Engineer: The target is a PPIase cyclophilin-type domain-containing protein from Solirubrobacter, possibly just one domain of it.

Target sequence: MRSKILAGLTAVVAAATIAAPAHAATTATTATVSAGKCKVRYSDDTGKRFTYAQCVINVSDLAAGQTVKVNYESNLKTFNPHSEIGPFRGQTGTVGFSNVDGQGPADLTQAIQIAFKNQSVAQIKKQLKVTLSSPTKGVVVSNAVATA

Starting minibinder: DDARRLIVDVTLWQVVRDGRPRQYVQLRLRFADGTVLGESDLVPYDRSHDEVRRLARRAGVPAPPYDLPIQ

Backbone model:
């Protein structure tokens, strides 16, 4: 297997020309994940009245070909106000970001929606913390906690 | 006691392709005890129900209920 390093032989092919392996995306910056704000609102979309939060999760400096995942967890117990499919996520989960070709924005935003039973908007605004954890290796977390 | 209850883990993705961010999901079908029965590739958000059914069929289990964010 080591003799496959005949690639050194093919340095003629290219070392100079293929020096492009240092593509700009990998030399630019380290991707950063951050928690944004949670907007807390009151809803009765399912015929039930409940409080919910939309909590922002951002990535910045996402390089071409880079993929980032991060876990989130609410400190407060959540519930699903829908019986089957709905926009609300569980108490924990994962979000991902990918920049396949580098031709679009390197800064991306997602929001998670989480619902709370029997709690007021004021209570949730005061108490809610959504914590980011376990990012893709090498990714910086600049603000790990989303609050209202 | 419900170690064999079926769970769908959902990862929501924003993927930039051709200059535009688009929304996909990645699904993992497992038992509550953590045993993974199947995982999907990224699929478009609106194909998520079909993909859950496919994973369940392939694993020989009934399709479980799951919560999937809409948009």
């Amino acid at each position: 297997m080591r003799s496959k390093i005949l690639a050194g032989l093919t340095a003629v092919v290219a070392a100079a020309t293929i020096a492009a392996p240092a593509h700009a995306a990998t030399t630019a910056t380290t991707a950063t994940v951050s928690a944004g704000k949670c907007k807390v609102r009151y809803s009765d979309d399912t015929g039930k009245r409940f409080t919910y939060a939309q909590c922002v999760i951002n990535v910045s400096d996402l390089a071409a070909g880079q993929t980032v995942k991060v876990n989130y967890e609410s400190n407060l117990k959540t519930f699903n106000p829908h019986s089957e499919i709905g926009p609300f996520r569980g108490q924990t989960g994962t979000v991902g970001f990918s920049n396949v070709d580098g031709q679009g924005p390197a800064d991306l935003t997602q929001a998670i929606q989480i619902a709370f039973k029997n709690q007021s908007v004021a209570q949730i605004k005061k108490q809610l913390k959504v914590t980011l954890s376990s990012p893709t290796k090498g990714v910086v977390v600049s603000n790990a906690v989303a609050t209202a | 006691d419900d170690a064999r209850r079926l769970i769908v883990d959902v990862t929501l993705w924003q993927v930039v392709r051709d200059g535009r961010p688009r929304q996909y999901v990645q699904l993992r079908l497992r038992f509550a005890d953590g045993t993974v029965l199947g995982e999907s590739d990224l699929v478009p958000y609106d194909r998520s129900h079909d993909e859950v059914r496919r994973l369940a069929r392939r694993a020989g289990v009934p399709a479980p209920p799951y919560d999937l964010p809409i948009q």

All the structures and binding effects here are computed rather than measured.

What does V15I do to the binder?

Analyst: V15 lies in the binder's first strand and rests against target S98. The mutant is predicted to bind worse than the starting design, which remains the best design so far. No reliable bound structure emerges for it. Isoleucine is only one methylene larger than valine, so the fit here may be quite exact.

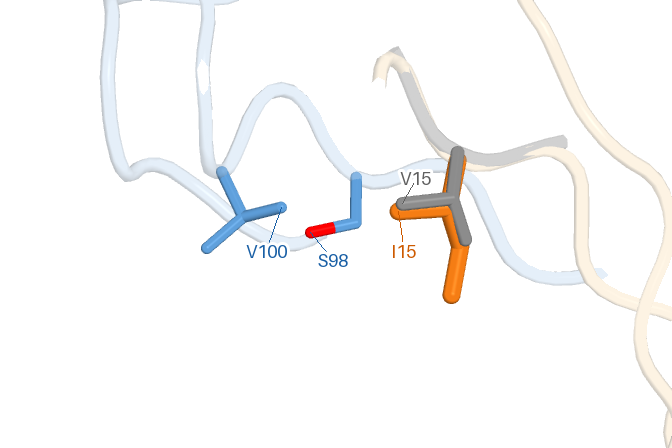
V15I near target S98 and V100, with the old side chain in gray, the new one in orange and the target's residues in blue. In every panel, a dashed line is a polar contact in that particular model; the text counts only contacts that most of the models share.

Engineer: What about I70P, near the binder's C-terminus?

Analyst: I70 is a loop residue that just grazes target I85, G86 and P87. Affinity is expected to stay about the same, so the mutation is not kept. The binder shifts position, and the proline makes no consistent contact with the target. Those glancing contacts probably contribute little.

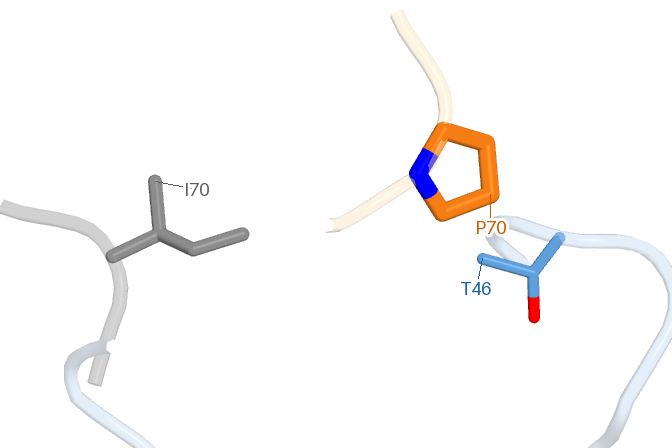
I70P and target T46, with the old binder overlaid on the new pose.

Engineer: What happens with tryptophan at binder position 15, V15W?

Analyst: This again replaces the valine lying against target S98. It is expected to reduce affinity sharply, and the mutant cannot be placed on the target with confidence. A large indole ring may be hard to accommodate where a compact side chain sat.

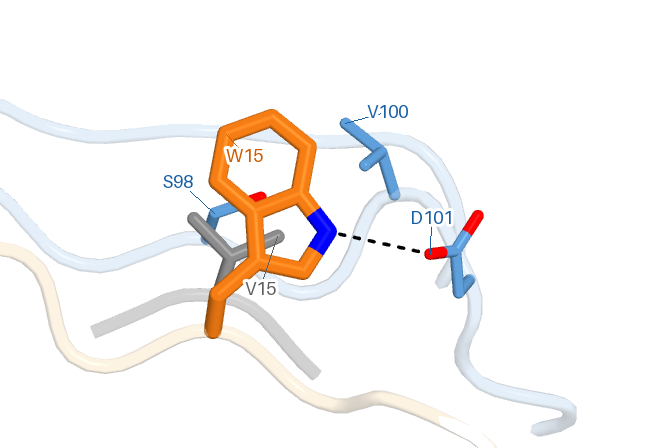
V15W beside target S98, V100 and D101.

Engineer: And a polar side chain there, V15Q?

Analyst: Giving up valine's contact with target S98 for a glutamine is predicted to be harmful, though less so than tryptophan. The bound arrangement is again uncertain. Glutamine is longer, more flexible and less inclined to form a strand than valine, and any of these could matter.

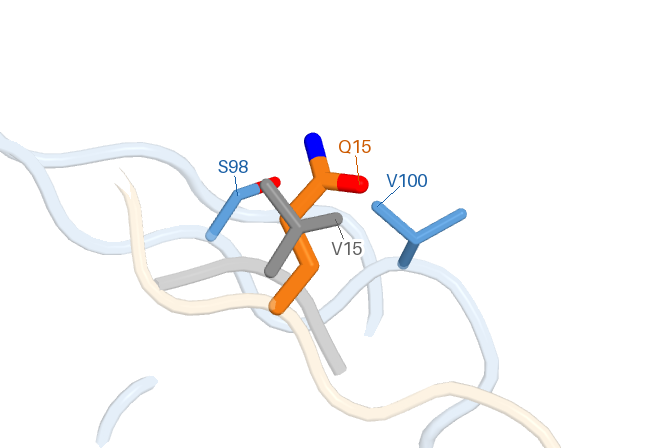
V15Q with target S98 and V100.

Engineer: How does D18M fare?

Analyst: Binder D18 sits in the loop after the first strand. Its backbone hydrogen-bonds to target D101, which leaves two negative charges close together. The mutation is predicted to be harmless, but brings no gain and is not carried forward. The backbone bond survives a shift in pose, and binder R17 settles against target V100. Since removing the charge makes no clear difference, the repulsion is probably mild.

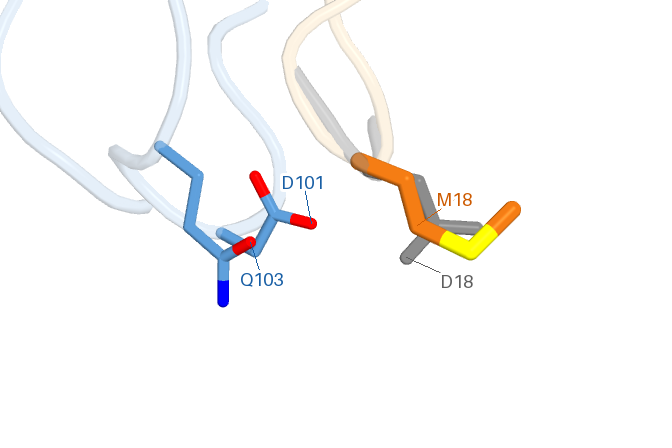
D18M near target D101 and Q103.

Engineer: What does W13D do?

Analyst: W13, in the binder's first strand, spreads across target T67, K69, G96, F97 and S98. With aspartate there, the design is predicted to bind far worse, and it has no dependable pose. Although target K69 might seem a partner for an acid, a short, charged side chain cannot cover the same area as an indole. Losing that broad packing is the likely cause.

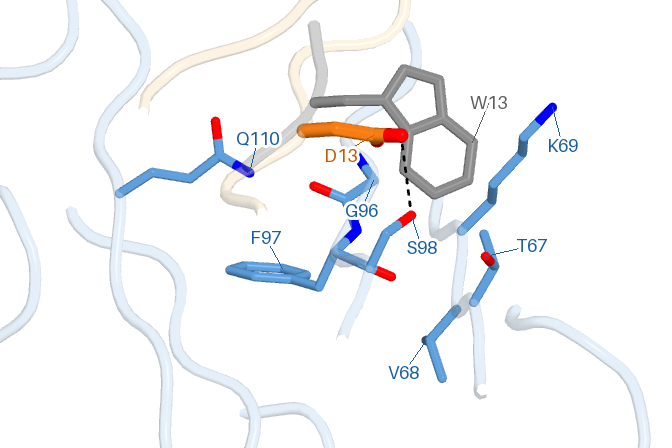
W13D among target T67, V68, K69, G96, F97, S98 and Q110.

Engineer: What about R17P?

Analyst: Binder R17 ends the first strand and only brushes target V100 and D101. Proline is expected to reduce affinity greatly, leaving no convincing bound structure. The arginine's faint contacts hardly account for that, so the backbone is the likelier explanation. Proline lacks an amide hydrogen and restricts the chain's angles, which could distort the strand right beside binder V16 and its hydrogen bonds to the target.

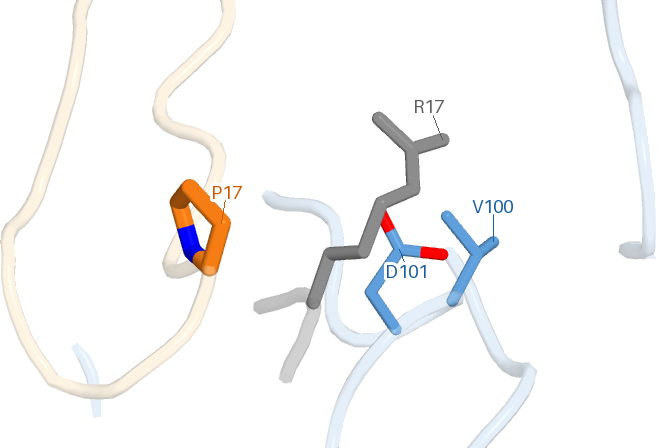
R17P next to target V100 and D101.

Engineer: Threonine is close to valine in shape. How does V15T come out?

Analyst: It swaps a methyl for a hydroxyl on the binder side chain touching target S98. The mutant is predicted to bind much worse, and where it would sit is unclear. So size alone cannot explain this position. Taken together, the substitutions suggest a need for something both compact and nonpolar, although one contact with a serine does not fully explain such sensitivity.

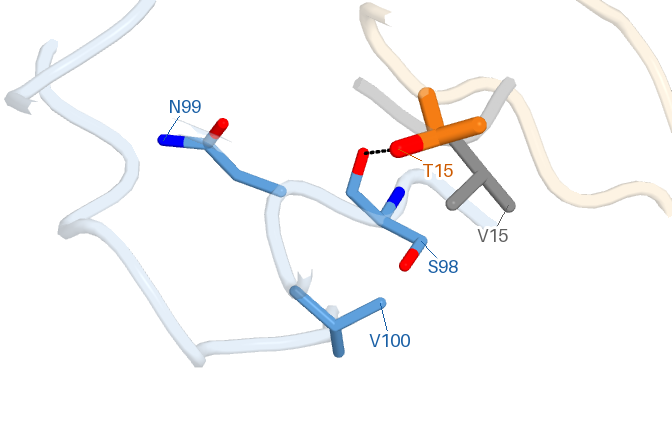
V15T alongside target S98, N99 and V100.

Engineer: And its neighbor, with V16G?

Analyst: Binder V16 forms backbone hydrogen bonds with target S98 and V100, and nestles against N99, G104 and L108. Glycine is predicted to be very harmful, and no trustworthy complex emerges. Removing the side chain takes away the packing and also makes the backbone more flexible, which probably undermines the pairing between binder and target strands.

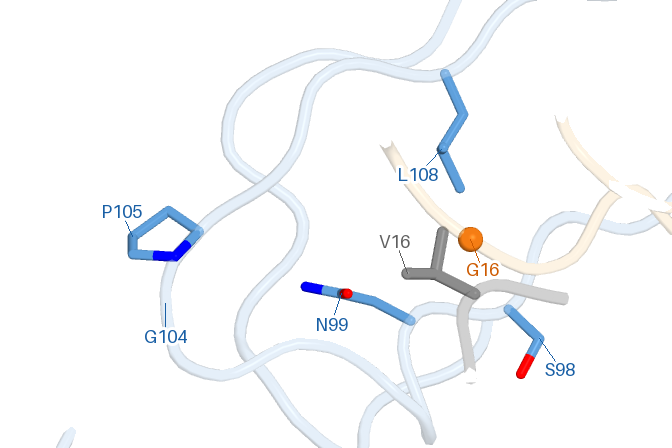
V16G with target S98, N99, G104, P105 and L108.

Engineer: What does Q14I do?

Analyst: Binder Q14 pairs through its backbone with target G96 and S98, and lies against Q110. The mutation is expected to enhance affinity, and this mutant becomes the best design so far. Isoleucine keeps those contacts and adds packing on target L108. The pose adjusts, and binder R17 comes to rest on target V100. A nonpolar side chain likely suits the leucine surface, and branching at the beta carbon favors the strand shape needed for backbone pairing.

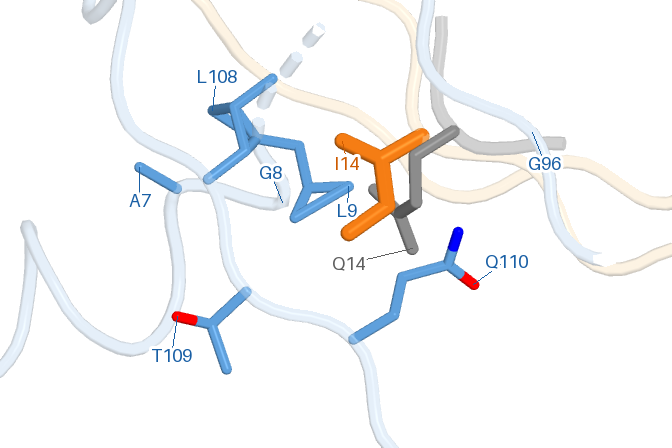
Q14I with target A7, G8, L9, G96, L108, T109 and Q110.

Engineer: With Q14I in place, what about H49V?

Analyst: H49 is in the binder's helix. It touches target I85 in the starting design, but has no stable target contact in the best design so far. Valine is predicted to be neutral and is not adopted. The binder moves, and V49 only skims target I85, probably too lightly to matter.

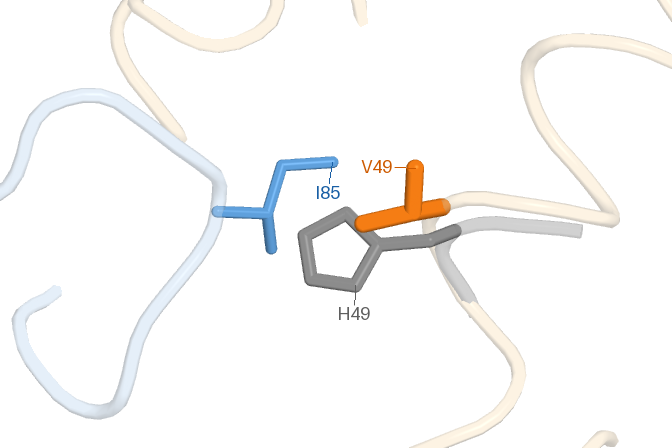
H49V near target I85, with the old binder superimposed on the new pose.

Engineer: How about D9E?

Analyst: D9 lies earlier in the binder's first strand and makes no persistent contact with the target. Affinity is expected to be essentially unchanged, so the aspartate stays. Glutamate finds no lasting partner either. It carries the same charge on a slightly longer side chain, so the target presumably sees little difference.

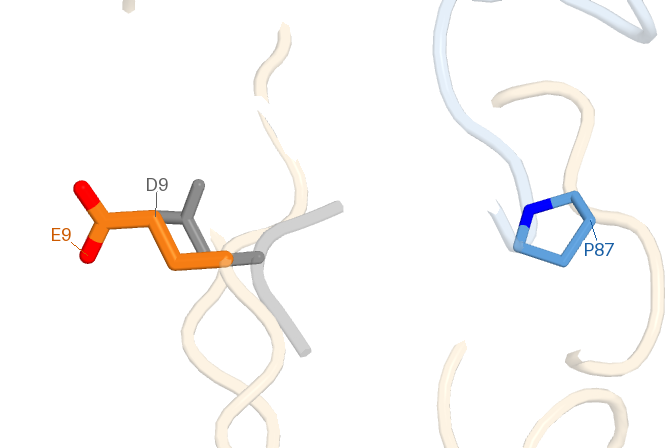
D9E and target P87.

Engineer: What happens with Y66E?

Analyst: Y66 sits in the binder's C-terminal loop, with no regular contact on the target. The mutant is predicted to bind far better and is now the best design so far, carrying Q14I+Y66E. In a shifted pose, E66 makes a backbone-to-backbone hydrogen bond with target E84. Binder Y45 gains a hydrogen bond to the backbone of target G86, and binder L12 packs against target Q110. The new bond at position 66 does not use the acidic side chain, so the benefit may come from letting the binder's loop and helix settle against this target loop. The contacts do not show why glutamate in particular allows that.

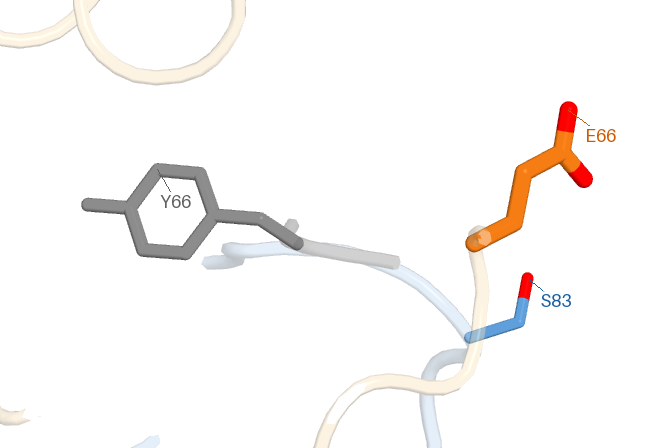
Y66E near target S83, with the old binder laid over the new pose.

Engineer: What does L12Q do on that background?

Analyst: Binder L12 leans on target R89 and Q110, and its backbone pairs with T94 and G96. Predicted binding is about level with the best design so far, so leucine is retained. Glutamine hydrogen-bonds to target R89, Q110 and the backbone of A111, and packs on V95. The backbone bond to G96 remains, but the one to T94 is gone, as is binder V16's contact with target N99. The new polar interactions seem to roughly offset the losses.

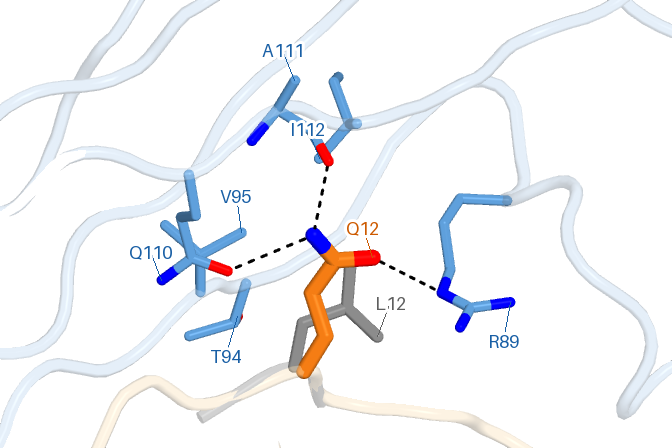
L12Q among target R89, T94, V95, Q110, A111 and I112.

Engineer: And V16R?

Analyst: This replaces the binder valine that pairs with target S98 and V100 and packs on N99, G104 and L108. It is predicted to be harmless but no more helpful than valine, which stays. Arginine preserves the backbone pairing, extends it to target D101 and forms a salt bridge with that residue, while packing on N99, A106 and L108.

The pose moves too. Binder L12, V15 and G19 gain contacts with target I112, V100 and D101, respectively, but L12 loses T94 and Q110, and binder I14 loses target F97. These trades probably cancel. Unlike glycine, arginine has a hydrocarbon stem that can stand in for valine's packing.

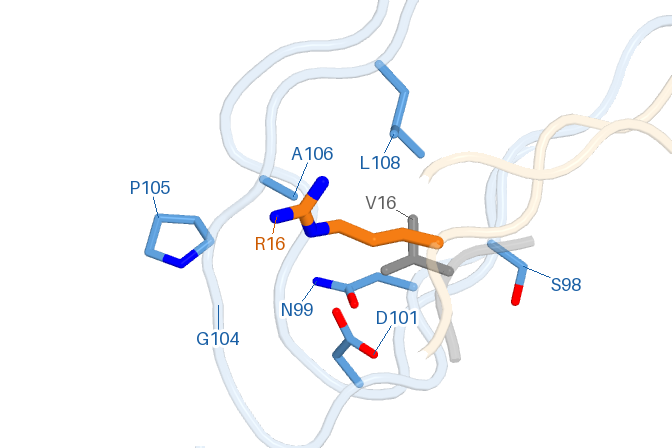
V16R with target S98, N99, D101, G104, P105, A106 and L108.

Engineer: What about I14D?

Analyst: In the best design so far, binder I14 pairs with target G96 and S98 and packs against F97, L108 and Q110. Aspartate is expected to reduce affinity substantially and is not kept. The backbone bonds and the Q110 contact persist, but the packing on F97 and L108 disappears. Binder L12, V16 and R17 also lose their contacts with target Q110, G104 and V100, respectively. A charge is probably costly beside these nonpolar residues, which fits the predicted order of isoleucine, then glutamine, then aspartate.

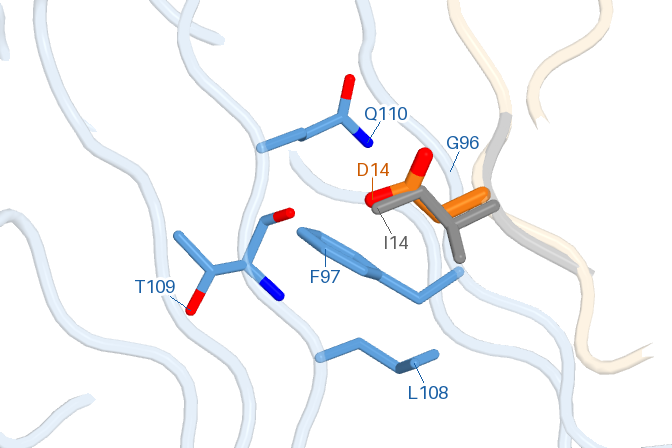
I14D beside target G96, F97, L108, T109 and Q110.

Engineer: Which design comes out best overall?

Analyst: It is Q14I+Y66E, which has a confidently modelled interface and is predicted to bind far better than the starting design.

Final sequence: DDARRLIVDVTLWIVVRDGRPRQYVQLRLRFADGTVLGESDLVPYDRSHDEVRRLARRAGVPAPPEDLPIQ

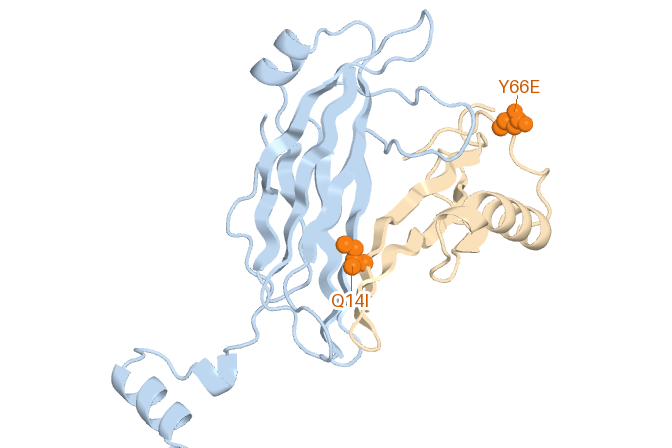
The whole final complex, with the target in pale blue, the binder in pale orange and the side chains that differ from the start as orange spheres.

Engineer: So what does this target want from a binder?

Analyst: The predictions favor a binder strand that pairs, through positions 12, 14 and 16, with the target backbone from T94 to V100. Along it, they favor a broad side chain like tryptophan at 13, a nonpolar one like isoleucine at 14 against target F97 and L108, and valine at 15. Position 16 appears to need a side chain that can pack on target N99 and L108, whether valine or arginine. Position 12 accepts leucine or glutamine.

They also favor a second patch on the target loop from S83 to G86, held by the backbones of binder E66 and D67 and by helix residues including Y45. Glutamate is preferred to tyrosine at 66, while the substitutions tried at binder positions 9, 18, 49 and 70 make little predicted difference.

The changes to avoid, by these predictions, are aspartate at 13 or 14, a larger or more polar residue at 15, glycine at 16 and proline at 17.